Scientist: The target is an acetyltransferase from Eubacteriales, annotated as N-acetylglutamate synthase, and the sequence may be just one domain of it. The site combines strands with flanking helices and loops, and the binder is a 66-residue minibinder.

Target: MKISVIRTTRTGLKILLRPVEETDKLLVKDFLNNLSVESLRYRFLSLLNNMLDDFLSKFFIFNFNLEIKILVLIERNKKEELVGIGQFHIDSDDSLAEVALVVSDNYQNKGIGRELLTYMMQLAINRGLKGFEGIVLTNNRSILHICATMGFGTFEKTLRSHGVYELKMYF

Starting binder: MFKIGEMILPKHDPKAYFLVEIMAYYDAIKENIDSLSPELEAEARKLLSDNGGDFEDFIEFIKANQ

Predicted structure:
Amino acid sequence: MKISVIRTTRTGLKILLRPVEETDKLLVKDFLNNLSVESLRYRFLSLLNNMLDDFLSKFFIFNFNLEIKILVLIERNKKEELVGIGQFHIDSDDSLAEVALVVSDNYQNKGIGRELLTYMMQLAINRGLKGFEGIVLTNNRSILHICATMGFGTFEKTLRSHGVYELKMYF
Amino acid sequence: MFKIGEMILPKHDPKAYFLVEIMAYYDAIKENIDSLSPELEAEARKLLSDNGGDFEDFIEFIKANQ
């Protein structure tokens, strides 16, 4: 049974959360391309673009025993617009699931990140997982606020390097 | 330009880890471009070298986006 939910964020934005499908490749490619810097041709920017291409190729390798992948969409002018992506990993040896999420800068502070993380948490709990782990920039106040106020049993952040927190979020 | 909002990345993906680290050095160096500490420079040079990047290109990118 395909799981799909419609939520209204605390800012009143209506969003659709659903599993990714193979037919979403162009939709996700466009989302990721809008995250990159396209107007500058430096070696550093080439490195970033290679990383985004690598992510895209891995994102569309479906292994339902290892990963859950969720899209967040809004409706604008009778069309769906992708505004966020989330995923978490399922390892047989891991009590904390590696989590990733990205919400477009144009849609931050609208409650999308909170709803996405909440939805993924519900899915992870239903699979018997004990929490999430990941990394964030120390200056990403929006996501740090979300993690701190979600009501996790324990929320830990550890400074690992200049400007990088390692997060652990126990359900 | 980067259009990244709320973001968490996986800690066991070396490319994701590098992305978060280099964005952090971008911010730190941009704020201190006129008086870059030798320590901060050495750390960023090592990070870029270890991941196939070039520090002088990184500095040029920062300056171009001021």

How do they fit together?

Colleague: The binder's strand pairs with the target's backbone at L101, V103 and I135, while its helices cover hydrophobic patches around target L137 and F44. All structures and effects here are computed, from comparisons of predicted interfaces, rather than measured.

Scientist: What does V20I do in the binder's first helix?

Colleague: Predicted affinity increases. Valine rests against target I135, L137 and V164; isoleucine keeps those and also reaches V136, probably filling the hydrophobic patch more fully. This variant becomes the incumbent, the design to beat.

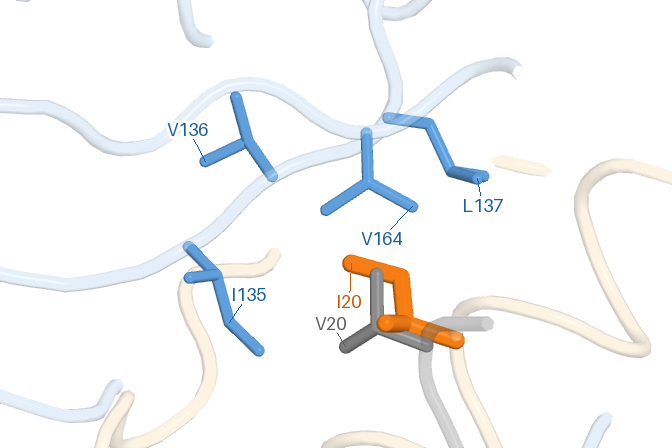
V20I by target I135, V136, L137 and V164, with the old side chain gray, the new one orange and target residues blue. These views use one predicted model apiece and draw its polar contacts as dashes; only those that persist from model to model count as bonds in the text.

Scientist: And G5Q/L40K, in the strand and second helix?

Colleague: It comes out far behind in the prediction, with no reliable pose. In the incumbent, G5's backbone hydrogen-bonds to target N140, and binder L40 grazes target H162. Glutamine may crowd the strand, but either mutation could be responsible.

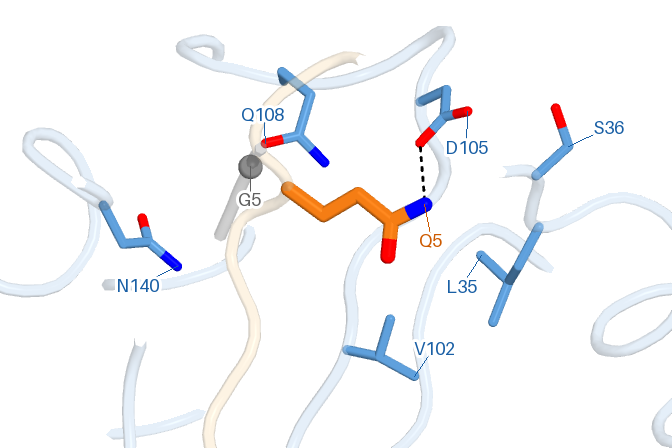
G5Q near target V102, D105, Q108 and N140.

Scientist: What about L9D in the strand?

Colleague: The modelled interface deteriorates sharply, and the binder cannot be placed with confidence. L9 pairs its backbone with target I135 and leans on that residue. Aspartate favors strands poorly and would put negative charge near target E98, both plausible causes.

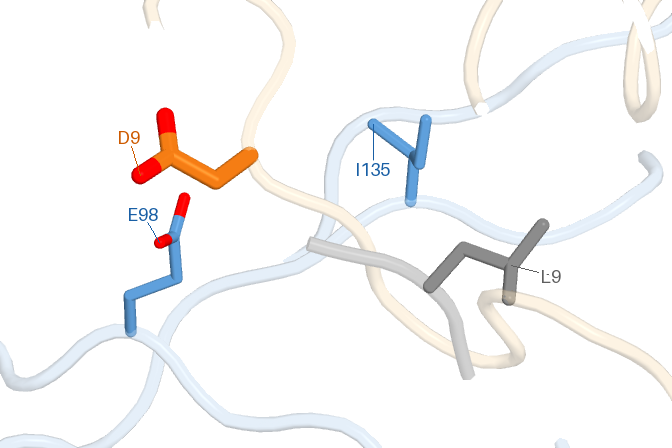
L9D, overlaid on the earlier pose, with target E98 and I135.

Scientist: How does A24E/F61Y fare, in the first and third helices?

Colleague: It scores far below the incumbent, without a dependable pose. A24 sits against target H162 and G163, and F61 against target L40, R43 and F44. Either a larger, charged residue or an added hydroxyl could disturb such packing.

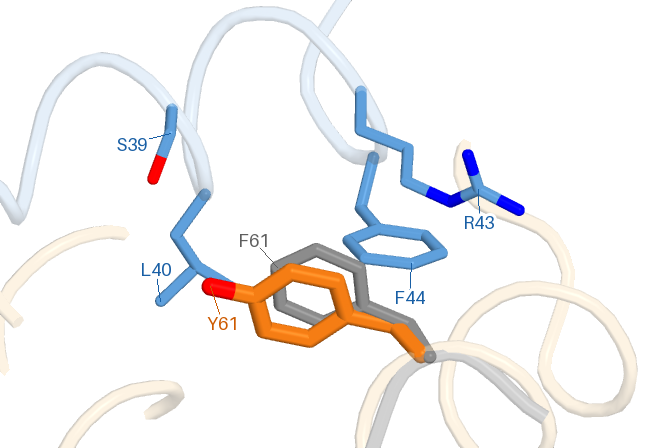
F61Y, overlaid on the earlier pose, with target S39, L40, R43 and F44.

Scientist: Take I20V/D27N, both in the first helix.

Colleague: Predicted affinity decreases. Valine gives up the contact with target V136, and asparagine loses D27's hydrogen bond to target N139. That fits the earlier preference for isoleucine, leaving D27N's share uncertain.

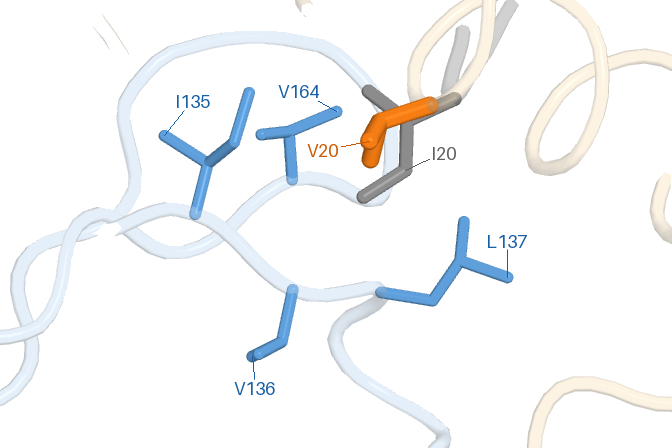
I20V beside target I135, V136, L137 and V164.

Scientist: What happens with N51G in the second helix?

Colleague: The variant falls far behind in the prediction. The contacts don't explain it, since both residues only brush target L47. Glycine's flexibility may destabilize the binder's helix.

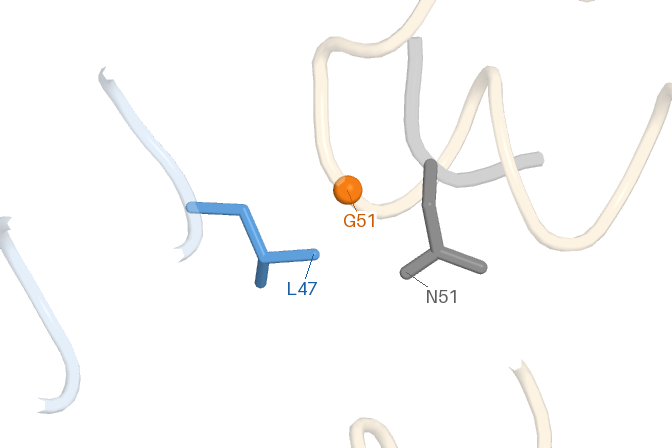
N51G near target L47.

Scientist: And P10A/E43R, in the loop after the strand and the second helix?

Colleague: The modelled interface deteriorates. P10 lies against target E98; alanine bonds to E98 through its backbone and touches target I135. Arginine loses E43's faint contact with target H162. The pose shifts, and binder E6 no longer pairs with target V103. Proline may help hold the strand in register, though it isn't tested alone.

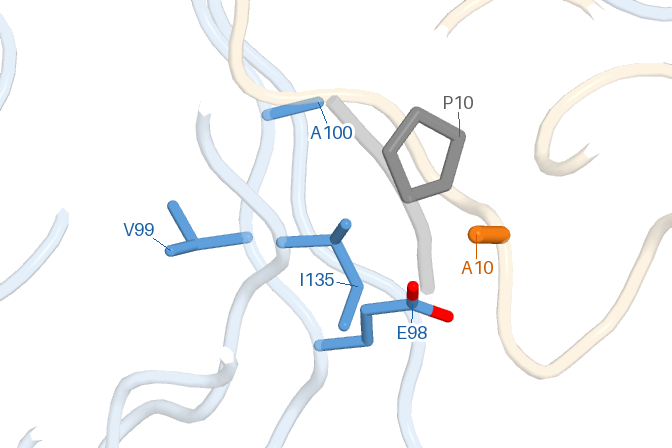
P10A with target E98, V99, A100 and I135.

Scientist: What of H12N/K15T, where that loop meets the first helix?

Colleague: It scores above the incumbent and replaces it. Asparagine preserves histidine's hydrogen bonds to target E98. Threonine stays against target M51 but drops lysine's contacts with target L48 and N50. Meanwhile, binder K3 gains backbone pairing with target L35. Shorter side chains may let the binder settle better, but the credit belongs to the pair.

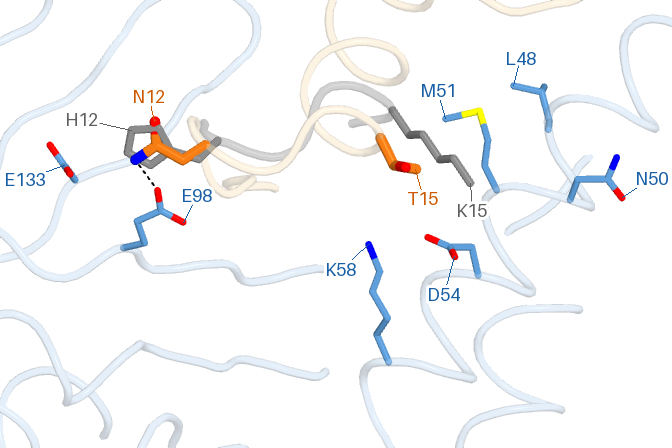
H12N and K15T with target L48, N50, M51, D54 and E98.

Scientist: How about I4N/D57N/E60F, spanning the N-terminal loop and third helix?

Colleague: Predicted affinity decreases steeply. I4 nestles against target L35 and V102, whereas asparagine moves to target L137, N139 and N140, and binder K3 loses its backbone pairing. D57N removes a salt bridge to target R43, and E60F loses packing with target Y42. Both regions suffer, so the blame can't be assigned.

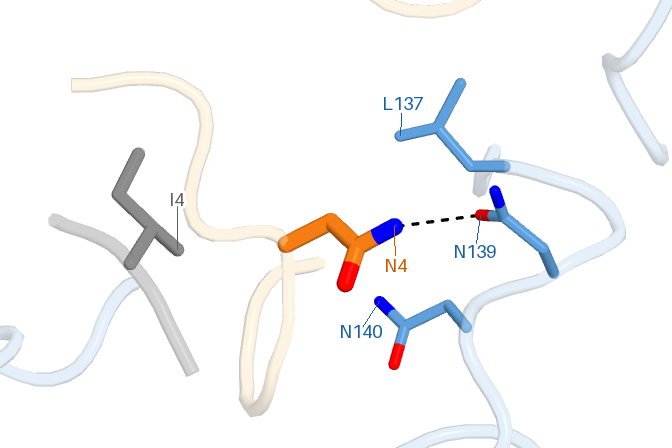
I4N near target L137, N139 and N140, with the old binder overlaid on the new pose.

Scientist: And F2H alone, near the N-terminus?

Colleague: That comes out behind in the prediction. Phenylalanine lies against target S36 and L48, while histidine finds no lasting partner. Binder K3 also loses its backbone bonds to target L35 and D105, suggesting that the hydrophobic ring anchors this end.

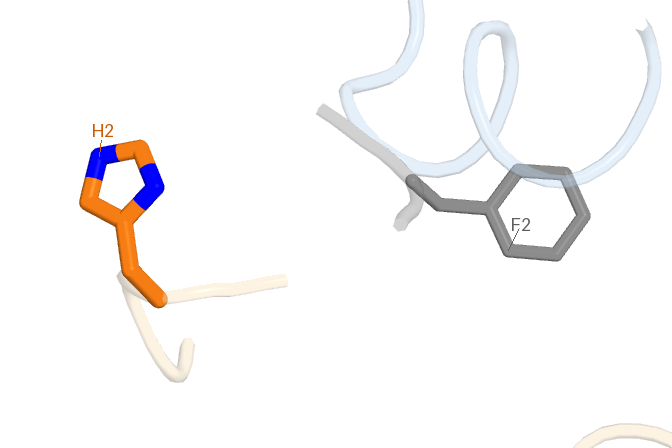
F2H, with the old binder overlaid on the new pose and no target residue close enough to draw.

Scientist: What does M7H/N12S/F61L do across the strand, loop and third helix?

Colleague: It scores below the incumbent. Histidine keeps methionine's contact with target L137 and adds hydrogen bonds to L137 and N140. Serine still bonds to target E98 but loses the packing there. Of F61's target partners, V37, Y42, F44 and L45, leucine retains only F44. The lost packing may outweigh the new bonds.

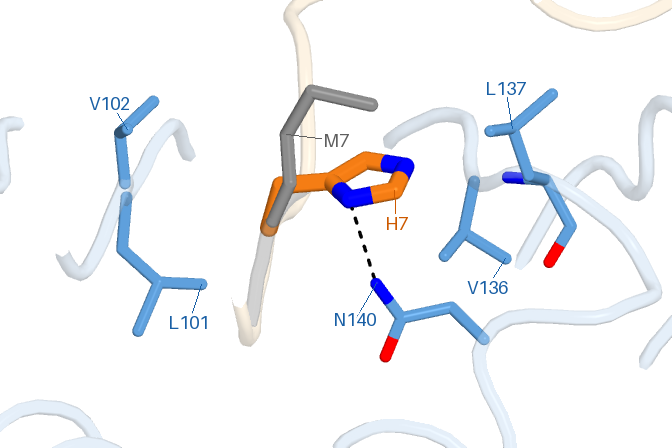
M7H with target V102, V136, L137 and N140.

Scientist: Consider K3R/P10A/F18H, in the loops around the strand and the first helix.

Colleague: The modelled interface deteriorates badly. Arginine loses K3's backbone bonds to target L35 and D105. Alanine only skims target E98 and A100, where proline fits closely. Histidine gives up most of F18's contact with target L47 and M51, perhaps being too polar for them. Any of these could contribute.

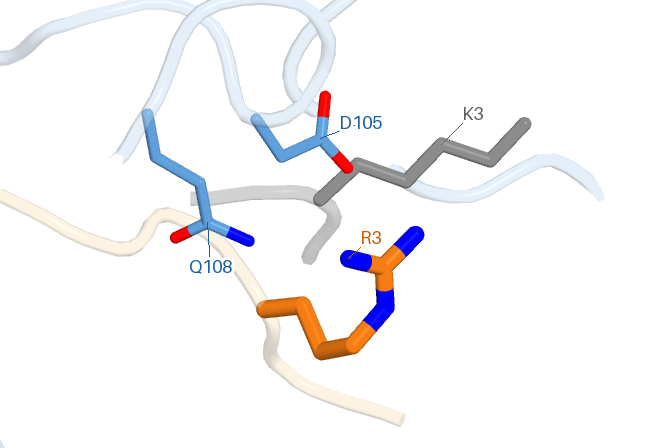
K3R near target D105 and Q108, with the old binder overlaid on the new pose.

Scientist: And G5K/E60R, in the strand and third helix?

Colleague: Predicted affinity decreases. K5 makes new backbone bonds to target Q108 and I143, but G5's pairing with target V103 disappears, as does binder K3's with target L35. Arginine loses E60's contact with target Y42. A side chain at binder position 5 may push the strand out of place.

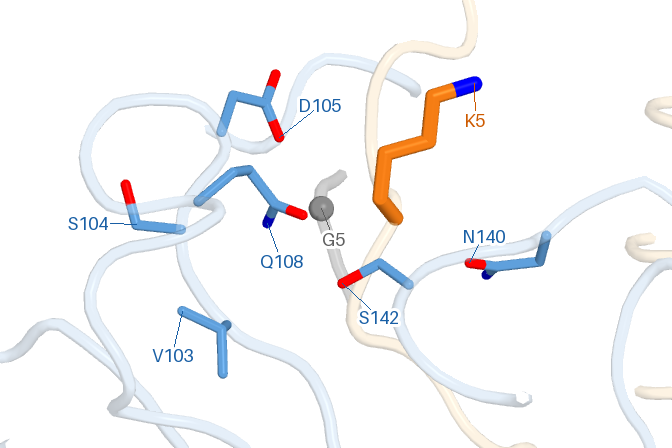
G5K with target V103, D105, Q108 and N140.

Scientist: What about Y17I/F18V/E60R, in the first and third helices?

Colleague: It comes out ahead in the prediction and becomes the incumbent. The contacts at the mutated sites don't explain why: isoleucine loses Y17's hydrogen bond to target S161, valine keeps target M51 but not L47, and arginine only grazes target Y42. Binder K11, however, gains contacts with target E98, G134 and R160, so less bulk may help its loop seat. E60R's presence also points toward G5K as the previous variant's liability.

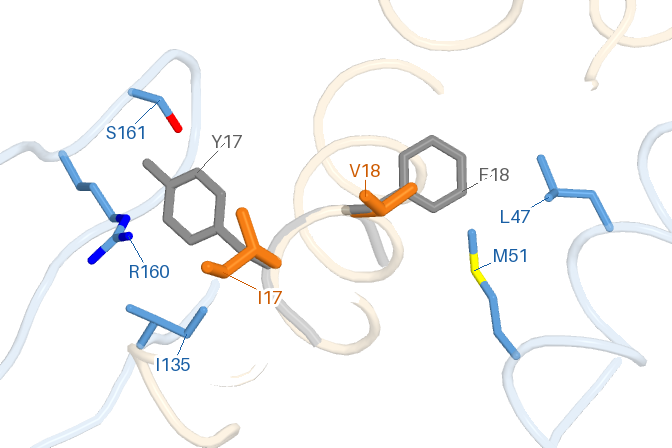
Y17I and F18V with target L47, M51, I135, R160 and S161.

Scientist: How does G5K/D13S/Y25F do, across the strand, loop and first helix?

Colleague: It scores below the incumbent. K5 again loses the pairing with target V103, and binder K3's backbone bonds go too. Serine removes D13's possible repulsion with target D54, but also its salt bridge to target K58. Phenylalanine touches target H162 just as tyrosine does. G5K is suspect, though never isolated.

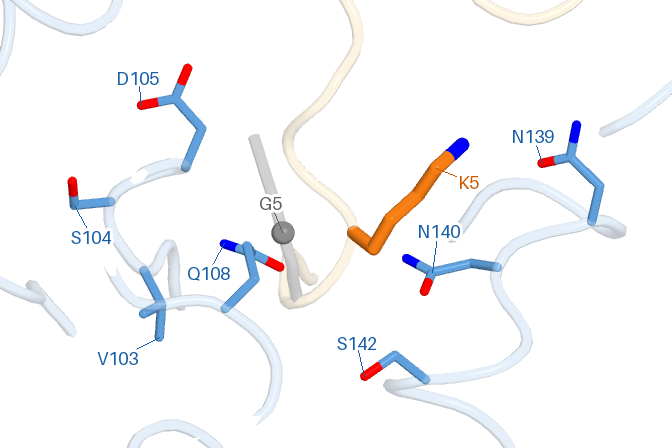
G5K with target V103, D105, Q108, N139 and N140.

Scientist: And E21K in the first helix?

Colleague: The modelled interface deteriorates. Both side chains make only marginal contact with target S161, so local contacts give no explanation. Farther away, binder K3 loses its pairing with target L35 and D105.

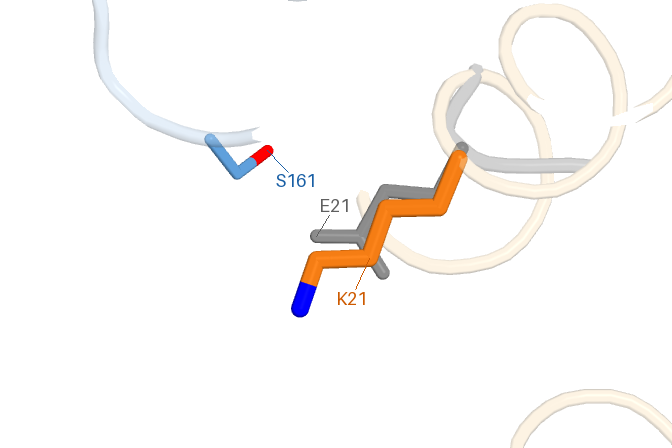
E21K near target S161.

Scientist: What about K3I/I4V/L9K, in the N-terminal loop and strand?

Colleague: Predicted affinity decreases, and the pose shifts. I3 trades K3's backbone bonds to target L35 and D105 for a bond to target S36. V4 leaves target L35 and V102 for L137, and binder G5 unpairs from target V103. K9 preserves leucine's contacts with target I135, so the trouble probably lies nearer the N-terminus.

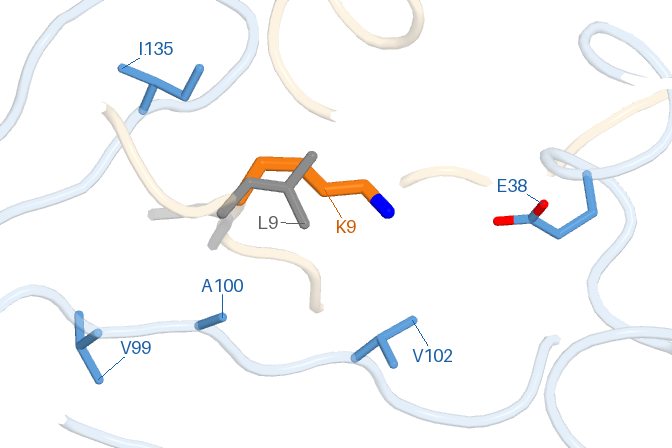
L9K with target V99, A100, V102 and I135.

Scientist: Which design is best overall?

Colleague: The one carrying H12N/K15T/Y17I/F18V/V20I/E60R. It scores far above the starting binder, with a confident predicted interface.

Final binder: MFKIGEMILPKNDPTAIVLIEIMAYYDAIKENIDSLSPELEAEARKLLSDNGGDFEDFIRFIKANQ

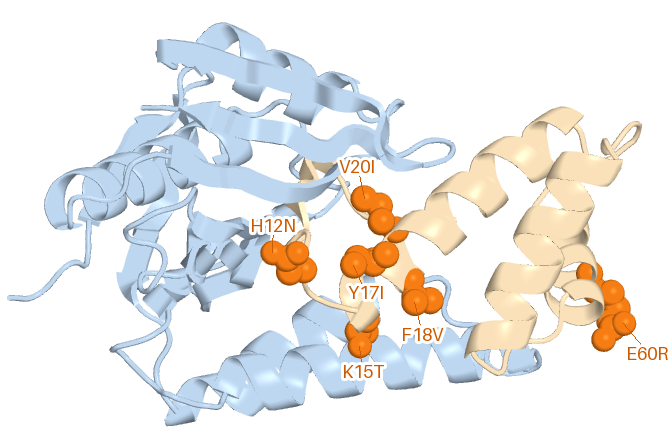
The final complex, with the target pale blue, the binder pale orange and side chains changed from the start as orange spheres.

Scientist: So what does this target want from a binder?

Colleague: The predictions favor backbone pairing from binder K3 through L9 with target L35, D105, V103, L101 and I135, with glycine at position 5 and hydrophobic anchors at F2 and I4. Binder E6 and I8 supply packing around target I143, though neither is varied.

They also favor isoleucine over valine at binder position 20, against target I135, V136, L137 and V164. Phenylalanine at 61 appears to suit the patch around target F44. Polar partners complete the modelled interface: binder K11 with target E133 and E166, binder N12 with target E98, binder D27 with target N139, and binder D57 with target R43. Smaller residues at binder positions 15, 17 and 18 do well, on evidence from combined mutations.

The clearest things to avoid in the binder are histidine at 2, aspartate at 9, lysine at 21 and glycine at 51. Replacing G5 or P10 also looks unfavorable, with less certainty. In these predictions, new hydrogen bonds are a poor trade for strand pairing or hydrophobic packing.